# Substitutions in a minibinder against PTS sugar transporter subunit IIB

The target was the PTS sugar transporter subunit IIB from Bacillales.

Target sequence: MKLLLVCSAGMSTSILVNKMQQAAAENDVTAEIHAIAESDLQQHVEGSDVVLIGPQIRYLEKNIRQTVEPFGVKCDVMDQSAFGMMRGDQILEQARQLMK

Starting minibinder sequence: SILEIFEEILEKMEDIAERLEEEDPELAEVLEIHIELFSKLIDMLENASEEEFEKRKKYILAQLDVMQQVILAFEGKGIEEVEEFEELIEEANQ

Modelled complex:
Amino acid sequence: MKLLLVCSAGMSTSILVNKMQQAAAENDVTAEIHAIAESDLQQHVEGSDVVLIGPQIRYLEKNIRQTVEPFGVKCDVMDQSAFGMMRGDQILEQARQLMK
Amino acid sequence: SILEIFEEILEKMEDIAERLEEEDPELAEVLEIHIELFSKLIDMLENASEEEFEKRKKYILAQLDVMQQVILAFEGKGIEEVEEFEELIEEANQ
């Protein structure tokens, strides 16, 4: 699974990515996880399986969904409580449910 | 000014994290991560051009909504600074 985490500036998402990678390893989940800025989304969306939108940029949800729609990529806004608490296991599970 | 309100919010977040270090050090660590992020966002807003200021302010306000949900987990712990934090967030959204 190739997963893109989209936020405006890429801030704080490295810690979340690390926690998600730990959860993936603990559960034997193969996941390639990248944090990118919204401005870079067009360059990375092709070939991705899931895009999760940072809650801080929820106001861009419509634009982001329009960008990913032609590629058939699953898209959702990260659960705000899980993001705020840095619960990488819960964010990873959210992405996995979108694949089902 | 909105920057002065954001600086007061940052100071309150630091107070809350200090209060939590003994009671729930794991939650204090989470809050410290957000404190560091918020401090950088304030610096970015201070250095923003006129065109970028409103966009960066909007991002910071959205980040405060995230922070509010984190801090609501502490409401039952009797930390007075949580109420002050919430009042400052309401002021910032005006």

All structures and binding outcomes described here were predicted by computation, and none was measured experimentally.

(1) The first mutant carried L37D in helix 2 of the binder, where Leu37 only grazed target Met11 and Ser12. Predicted binding was stronger than for the starting design, and the mutant became the incumbent, the design on which further substitutions were made. Asp37 lay against target Gly10 and Met11 and formed hydrogen bonds to the backbone of Met11 and Ser12 and to the Ser12 side chain. Binder Ile33 also gained contact with target Met11 and Ser12, and binder His34 with target Met86. The target passes from a loop into a helix here, and such sites often expose backbone NH groups, which probably suited the carboxylate.

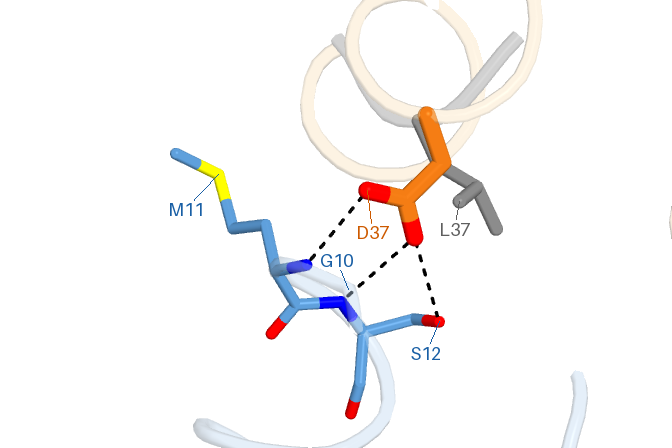
L37D beside target Gly10, Met11 and Ser12, with the old side chain in gray, the new one in orange and target residues in blue. Each close-up shows one of several predicted models, with close polar atoms joined by dashes; the text follows the consensus of the predictions, so the two can differ.

(2) V30I+E32K altered helix 2, where Val30 rested on target Met85 and Glu32 had no stable partner on the target. The calculation favored the pair, and both substitutions were carried forward. Ile30 still met target Met85, while Lys32 made no lasting contact. The larger isoleucine may have fitted the methionine more closely, but its effect could not be separated from that of the charge reversal.

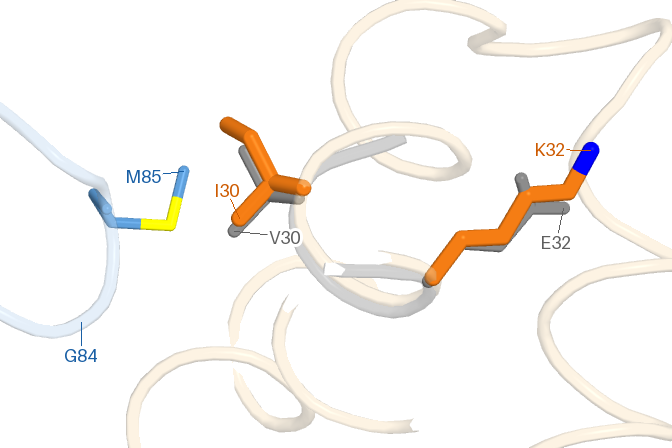
V30I+E32K, shown with target Gly84 and Met85.

(3) In helix 3, K58L+Q69H replaced a lysine that lay against target Tyr59 and a glutamine that touched target Gln80. This mutant came out behind in the prediction and was set aside. Leu58 and His69 kept the same partners, although binder Glu36 lost its contact with target Met11. A branched side chain or a ring may have fitted less well than the flexible originals, but the contacts did not identify which substitution was responsible.

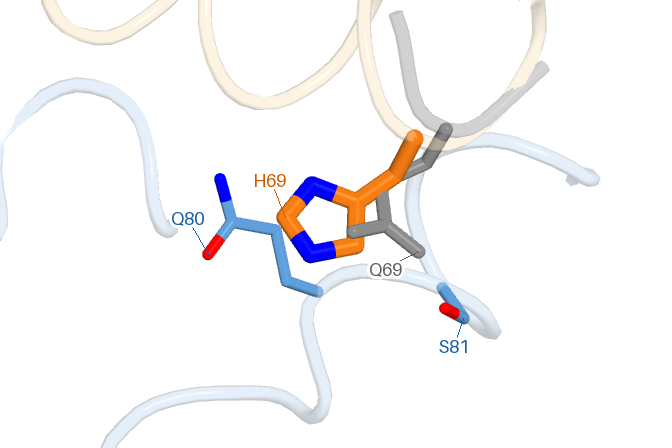
Q69H, shown with target Gln80 and Ser81.

(4) Q69Y changed only the glutamine that touched target Gln80. Predicted affinity was lower, so the incumbent kept Gln69. Tyr69 reached target Ser81 as well as Gln80, showing that wider contact need not bring a predicted gain. A bulky aromatic ring was perhaps a poor match for these polar residues.

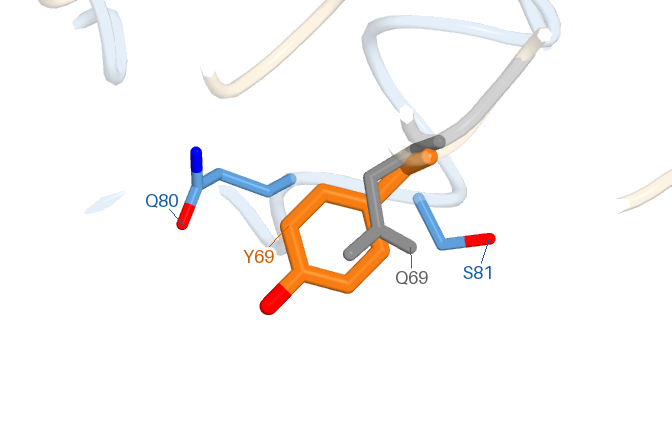
Q69Y beside target Gln80 and Ser81.

(5) I30V+Y59K shortened the helix 2 residue on target Met85 and replaced the binder's Tyr59, which lay in helix 3 against target Ser8, Gln56 and Ile57. The result was a predicted loss, and neither substitution was kept. Val30 still touched target Met85, but Lys59 left the former partners for the target's own Tyr59. Binder Gln63 lost its hydrogen bond to target Gln56, and binder Val66 its contact with target Gln80. Looser packing at either substituted site could have contributed.

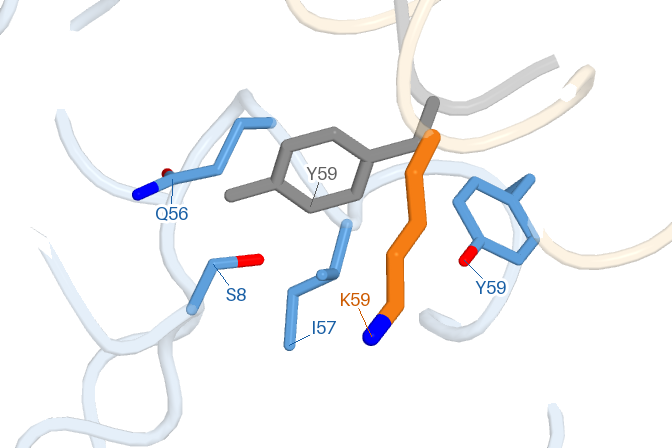
Binder Y59K, shown with target Ser8, Gln56, Ile57 and Tyr59.

(6) D37P replaced the aspartate that touched target Gly10 and was hydrogen-bonded to target Met11 and Ser12. Predicted binding was far weaker, and the incumbent stood. Pro37 made only glancing contact with target Ser12. Binder Ile33 and His34 parted from target Met11 and Met86, respectively, and the bond from binder Gln63 to target Gln56 disappeared. Proline cannot reproduce the carboxylate's hydrogen bonds and probably also distorted helix 2, which would account for the size of the predicted loss.

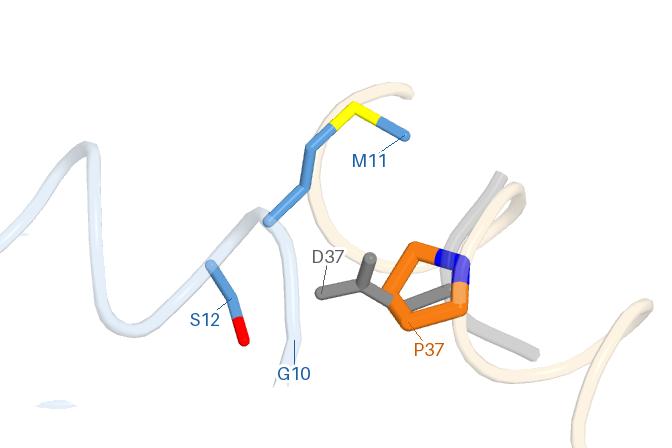
D37P beside target Gly10, Met11 and Ser12.

(7) R19E+D37L+F74V returned leucine to the position bonded to target Met11 and Ser12, and changed Arg19 in helix 1 and Phe74 in a loop, neither in steady contact with the target. The calculation disfavored the mutant, which was dropped. Leu37 merely brushed target Gln56, and Glu19 and Val74 found no partners. Binder Ile33 lost target Met11, while binder Gln69 gained target Ser81. Removal of the aspartate's hydrogen bonds was the likeliest cause, given the first mutant, although the other substitutions may have contributed.

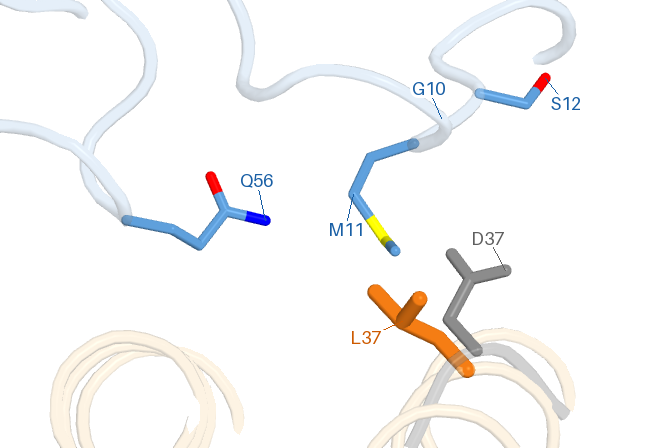
D37L, shown with target Gly10, Met11, Ser12 and Gln56.

(8) I33E placed a carboxylate in helix 2 where Ile33 nestled among target Met11, Ser12, Ile15 and Met86. Predicted affinity was lower, and isoleucine was retained. Glu33 formed a hydrogen bond to target Ser12 and still touched Ile15, but left both methionines. Nearby contacts shifted: binder His34, Glu36 and Asp37 lost target Met86, Met11 and Gly10, respectively, while binder Ile30 and Leu41 picked up Met86 and Met11. Binder Glu26 also formed a salt bridge with target Lys19. The cost of placing a charge on a largely hydrophobic patch apparently outweighed these additions.

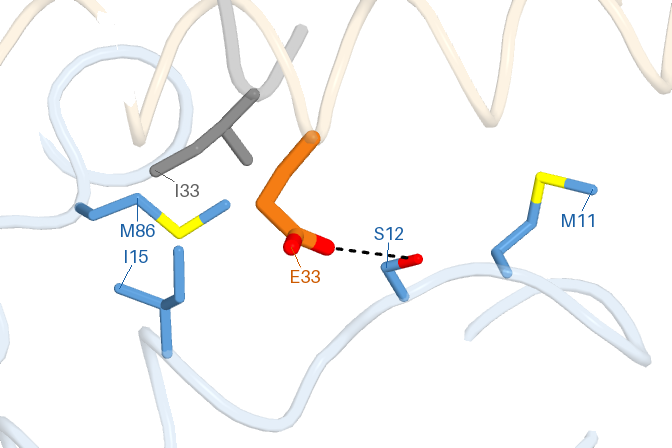
I33E among target Met11, Ser12, Ile15 and Met86.

(9) M44K+Y59T+A62G combined a change at Met44, a helix 2 residue without a steady target partner, with two in helix 3, where binder Tyr59 touched target Ser8, Gln56 and Ile57 and Ala62 touched target Gln56. The mutant came out ahead in the prediction and became the incumbent. Thr59 formed a hydrogen bond to target Tyr59, Gly62 scarcely reached Gln56, and Lys44 made no stable contact. Binder Lys55 now lay against target Tyr59 and Leu60, with its backbone hydrogen-bonded to that tyrosine. Binder Glu36 loosened from target Met11, and binder Gln63 lost its bond to target Gln56. Smaller side chains may have let helix 3 settle against the target's tyrosine, though no single substitution could be credited.

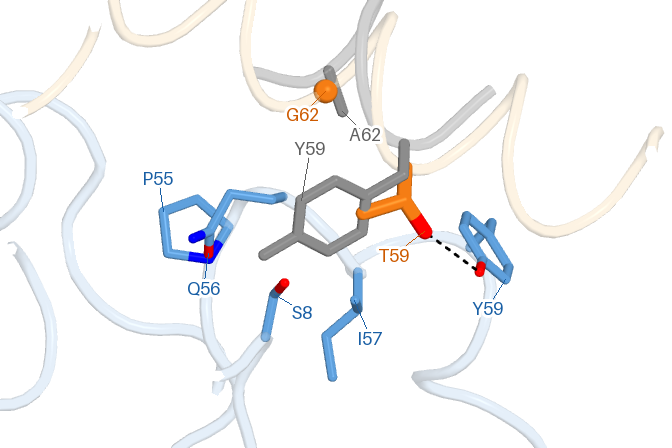
Binder Y59T+A62G, shown with target Ser8, Pro55, Gln56, Ile57 and Tyr59.

(10) L64V+A73V altered two helix 3 residues that made no consistent contact with the target. Predicted binding was about the same, and the incumbent remained. Neither valine engaged the target. Binder Val66 lost its contact with target Gln80 and binder Gln69 its hydrogen bond to the same residue, which suggested that these interactions contributed little.

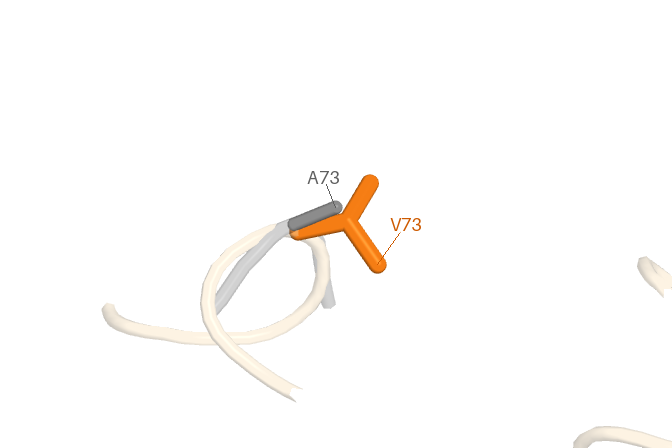
A73V, with no target residue close enough to be drawn.

(11) E36K+K55Y changed Glu36 in helix 2, which by then only skimmed target Met11, and Lys55 in helix 3, which touched target Tyr59 and Leu60. The calculation showed no clear preference, so the pair was not adopted. Lys36 was as peripheral as the glutamate had been. Tyr55 lost target Leu60 but kept both the packing and the backbone hydrogen bond with target Tyr59. A bond made by the backbone can survive a change of side chain, which may explain the tolerance.

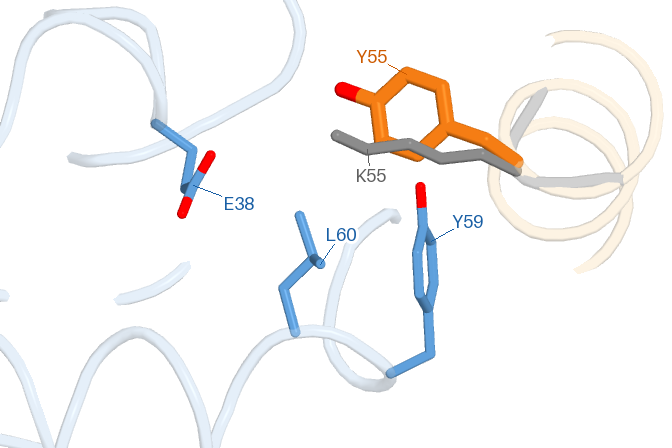
K55Y beside target Glu38, Tyr59 and Leu60.

(12) M13A+I79L replaced Met13 in helix 1 and Ile79 in a loop, neither of which had a stable target partner. There was a predicted gain, and both substitutions entered the incumbent. Ala13 and Leu79 likewise made no steady contact, but binder Gln63 regained its hydrogen bond to target Gln56. Altered packing within the binder may have repositioned helix 3. Any such effect was indirect and could not be assigned to either substitution alone.

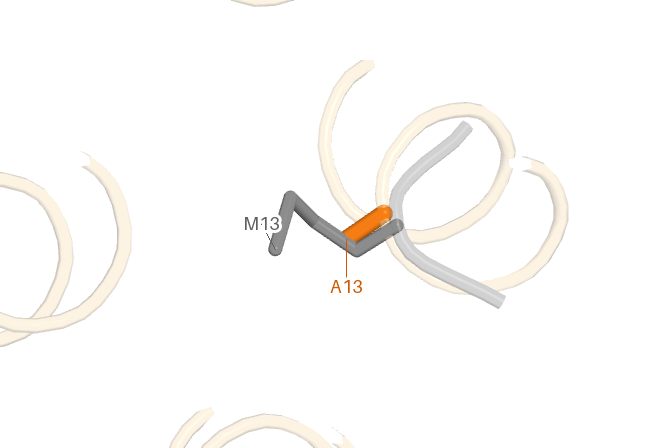
M13A, with no target residue near enough to be shown.

(13) Q69V replaced the helix 3 glutamine, which in this incumbent touched target Gln80 and Ser81 and was hydrogen-bonded to Gln80. Predicted affinity was essentially unchanged, and Gln69 stayed. Val69 touched both residues without the hydrogen bond, while binder Val66 lost contact with target Gln80. The bond thus seemed dispensable, and the contrast with tyrosine, tested in an earlier incumbent, suggested that bulk mattered more than polarity here.

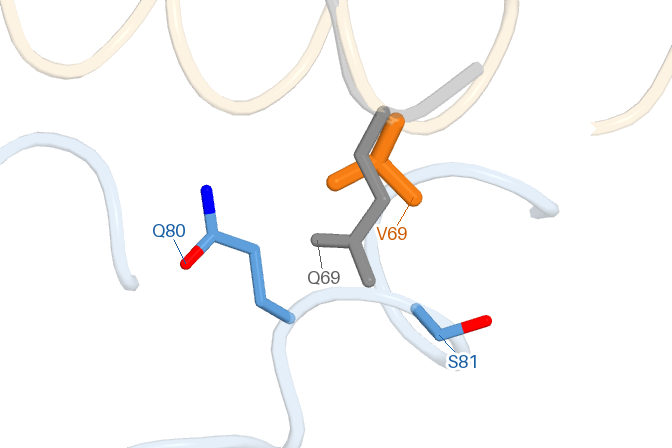
Q69V beside target Gln80 and Ser81.

(14) E50P+Q69V paired the same replacement of the glutamine facing target Gln80 and Ser81 with a change at Glu50, which had no steady target contact. The mutant drew level in the prediction and was not carried forward. Val69 behaved as before, binder Val66 again lost target Gln80, and Pro50 did not engage the target. Position 50 lies near the start of helix 3, where proline is usually easier to accommodate than in the middle of a helix.

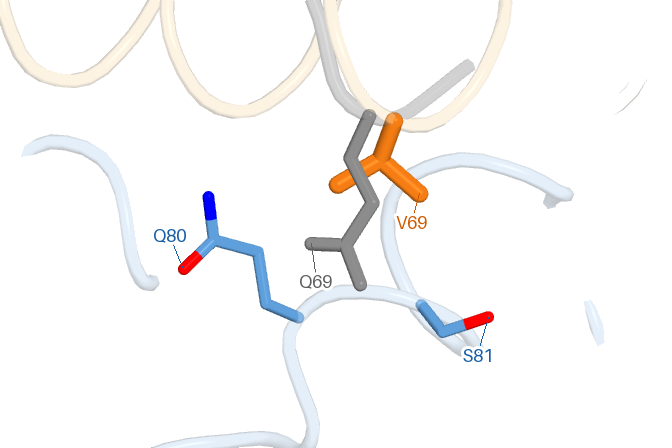
Q69V in the E50P+Q69V mutant, shown with target Gln80 and Ser81.

(15) K77Y put an aromatic ring in place of a loop lysine that lacked a target partner. It brought neither a predicted gain nor a loss, and the incumbent was kept. Tyr77 formed no lasting contact, presumably because it lay too far from the target.

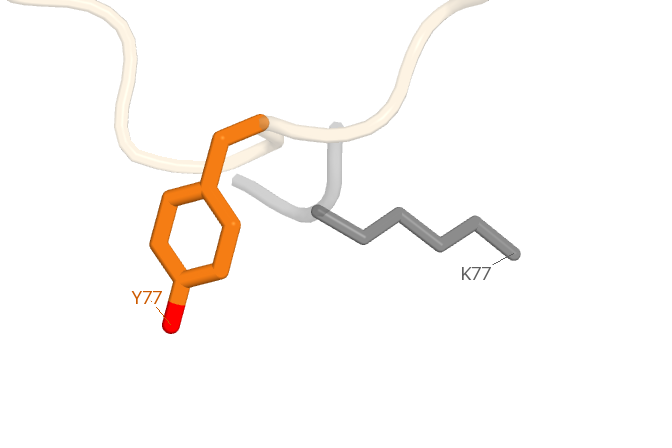
K77Y, with no target residue within drawing distance.

(16) E22S+E50P removed glutamates from helices 1 and 3, neither in stable contact with the target. Predicted binding stayed about level, and neither substitution was retained. Ser22 and Pro50 also stayed out of the interface, so these negative charges appeared to matter little.

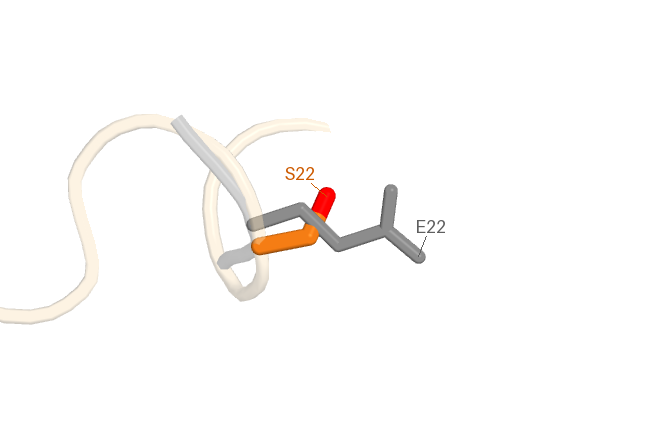
E22S, with no target residue close enough to appear.

(17) D15E lengthened an acidic side chain in helix 1 that had no steady contact with the target. The calculation treated the mutant and the incumbent much alike, and Asp15 remained. Glu15 kept the charge and gained no partner, consistent with a conservative change away from the interface.

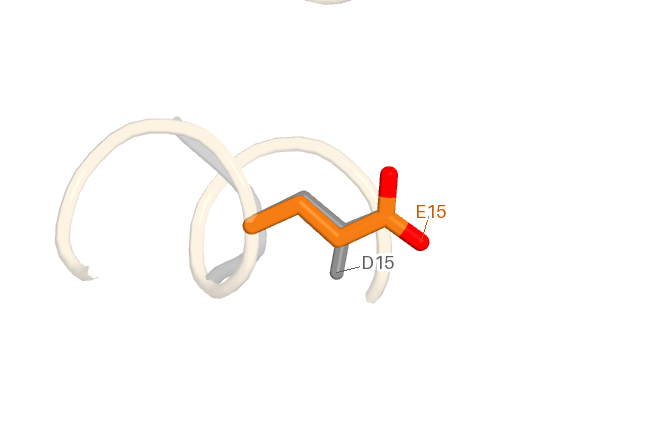
D15E, with no target residue near enough to be drawn.

The best design overall was mutant 12, which carried M13A+V30I+E32K+L37D+M44K+Y59T+A62G+I79L relative to the start. Its predicted binding was far stronger than that of the starting design, and its interface was modelled with confidence.

Final minibinder sequence: SILEIFEEILEKAEDIAERLEEEDPELAEILKIHIEDFSKLIDKLENASEEEFEKRKKTILGQLDVMQQVILAFEGKGLEEVEEFEELIEEANQ

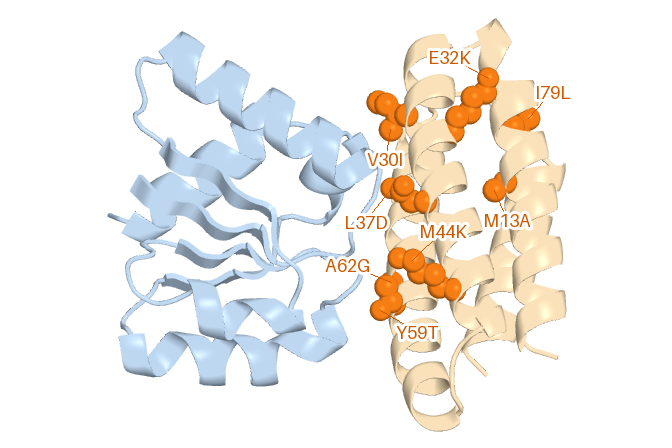
The final complex, with the target in pale blue, the binder in pale orange and side chains that differ from the start as orange spheres.

The predictions most clearly favored an aspartate at binder position 37, hydrogen-bonded to target Met11 and Ser12, beside a hydrophobic residue at position 33 covering target Met11, Ile15 and Met86. In the favored design, the aliphatic binder residues Leu27, Ile30 and Val70 gathered around target Met85, and binder Val66 met target Pro55, Gln80 and Phe83. Hydrogen bonds joined binder His34 to the backbone of target Gly84, binder Gln63 to target Gln56, and the backbone of binder Asp65 to target Gln80. Of these supporting positions, only 30 was varied, so their preferences were inferred largely from the model.

Around target Tyr59, the calculation favored a combination that included a small hydrogen-bonding threonine at binder position 59 and glycine at 62. Binder Lys55 and Lys58 lay against that tyrosine, and Lys55 also formed a salt bridge with target Glu38 in the final model. Binder position 69 accepted glutamine or valine. The predictions argued against leucine and especially proline at position 37, a negative charge at 33, and a bulky aromatic ring at 69.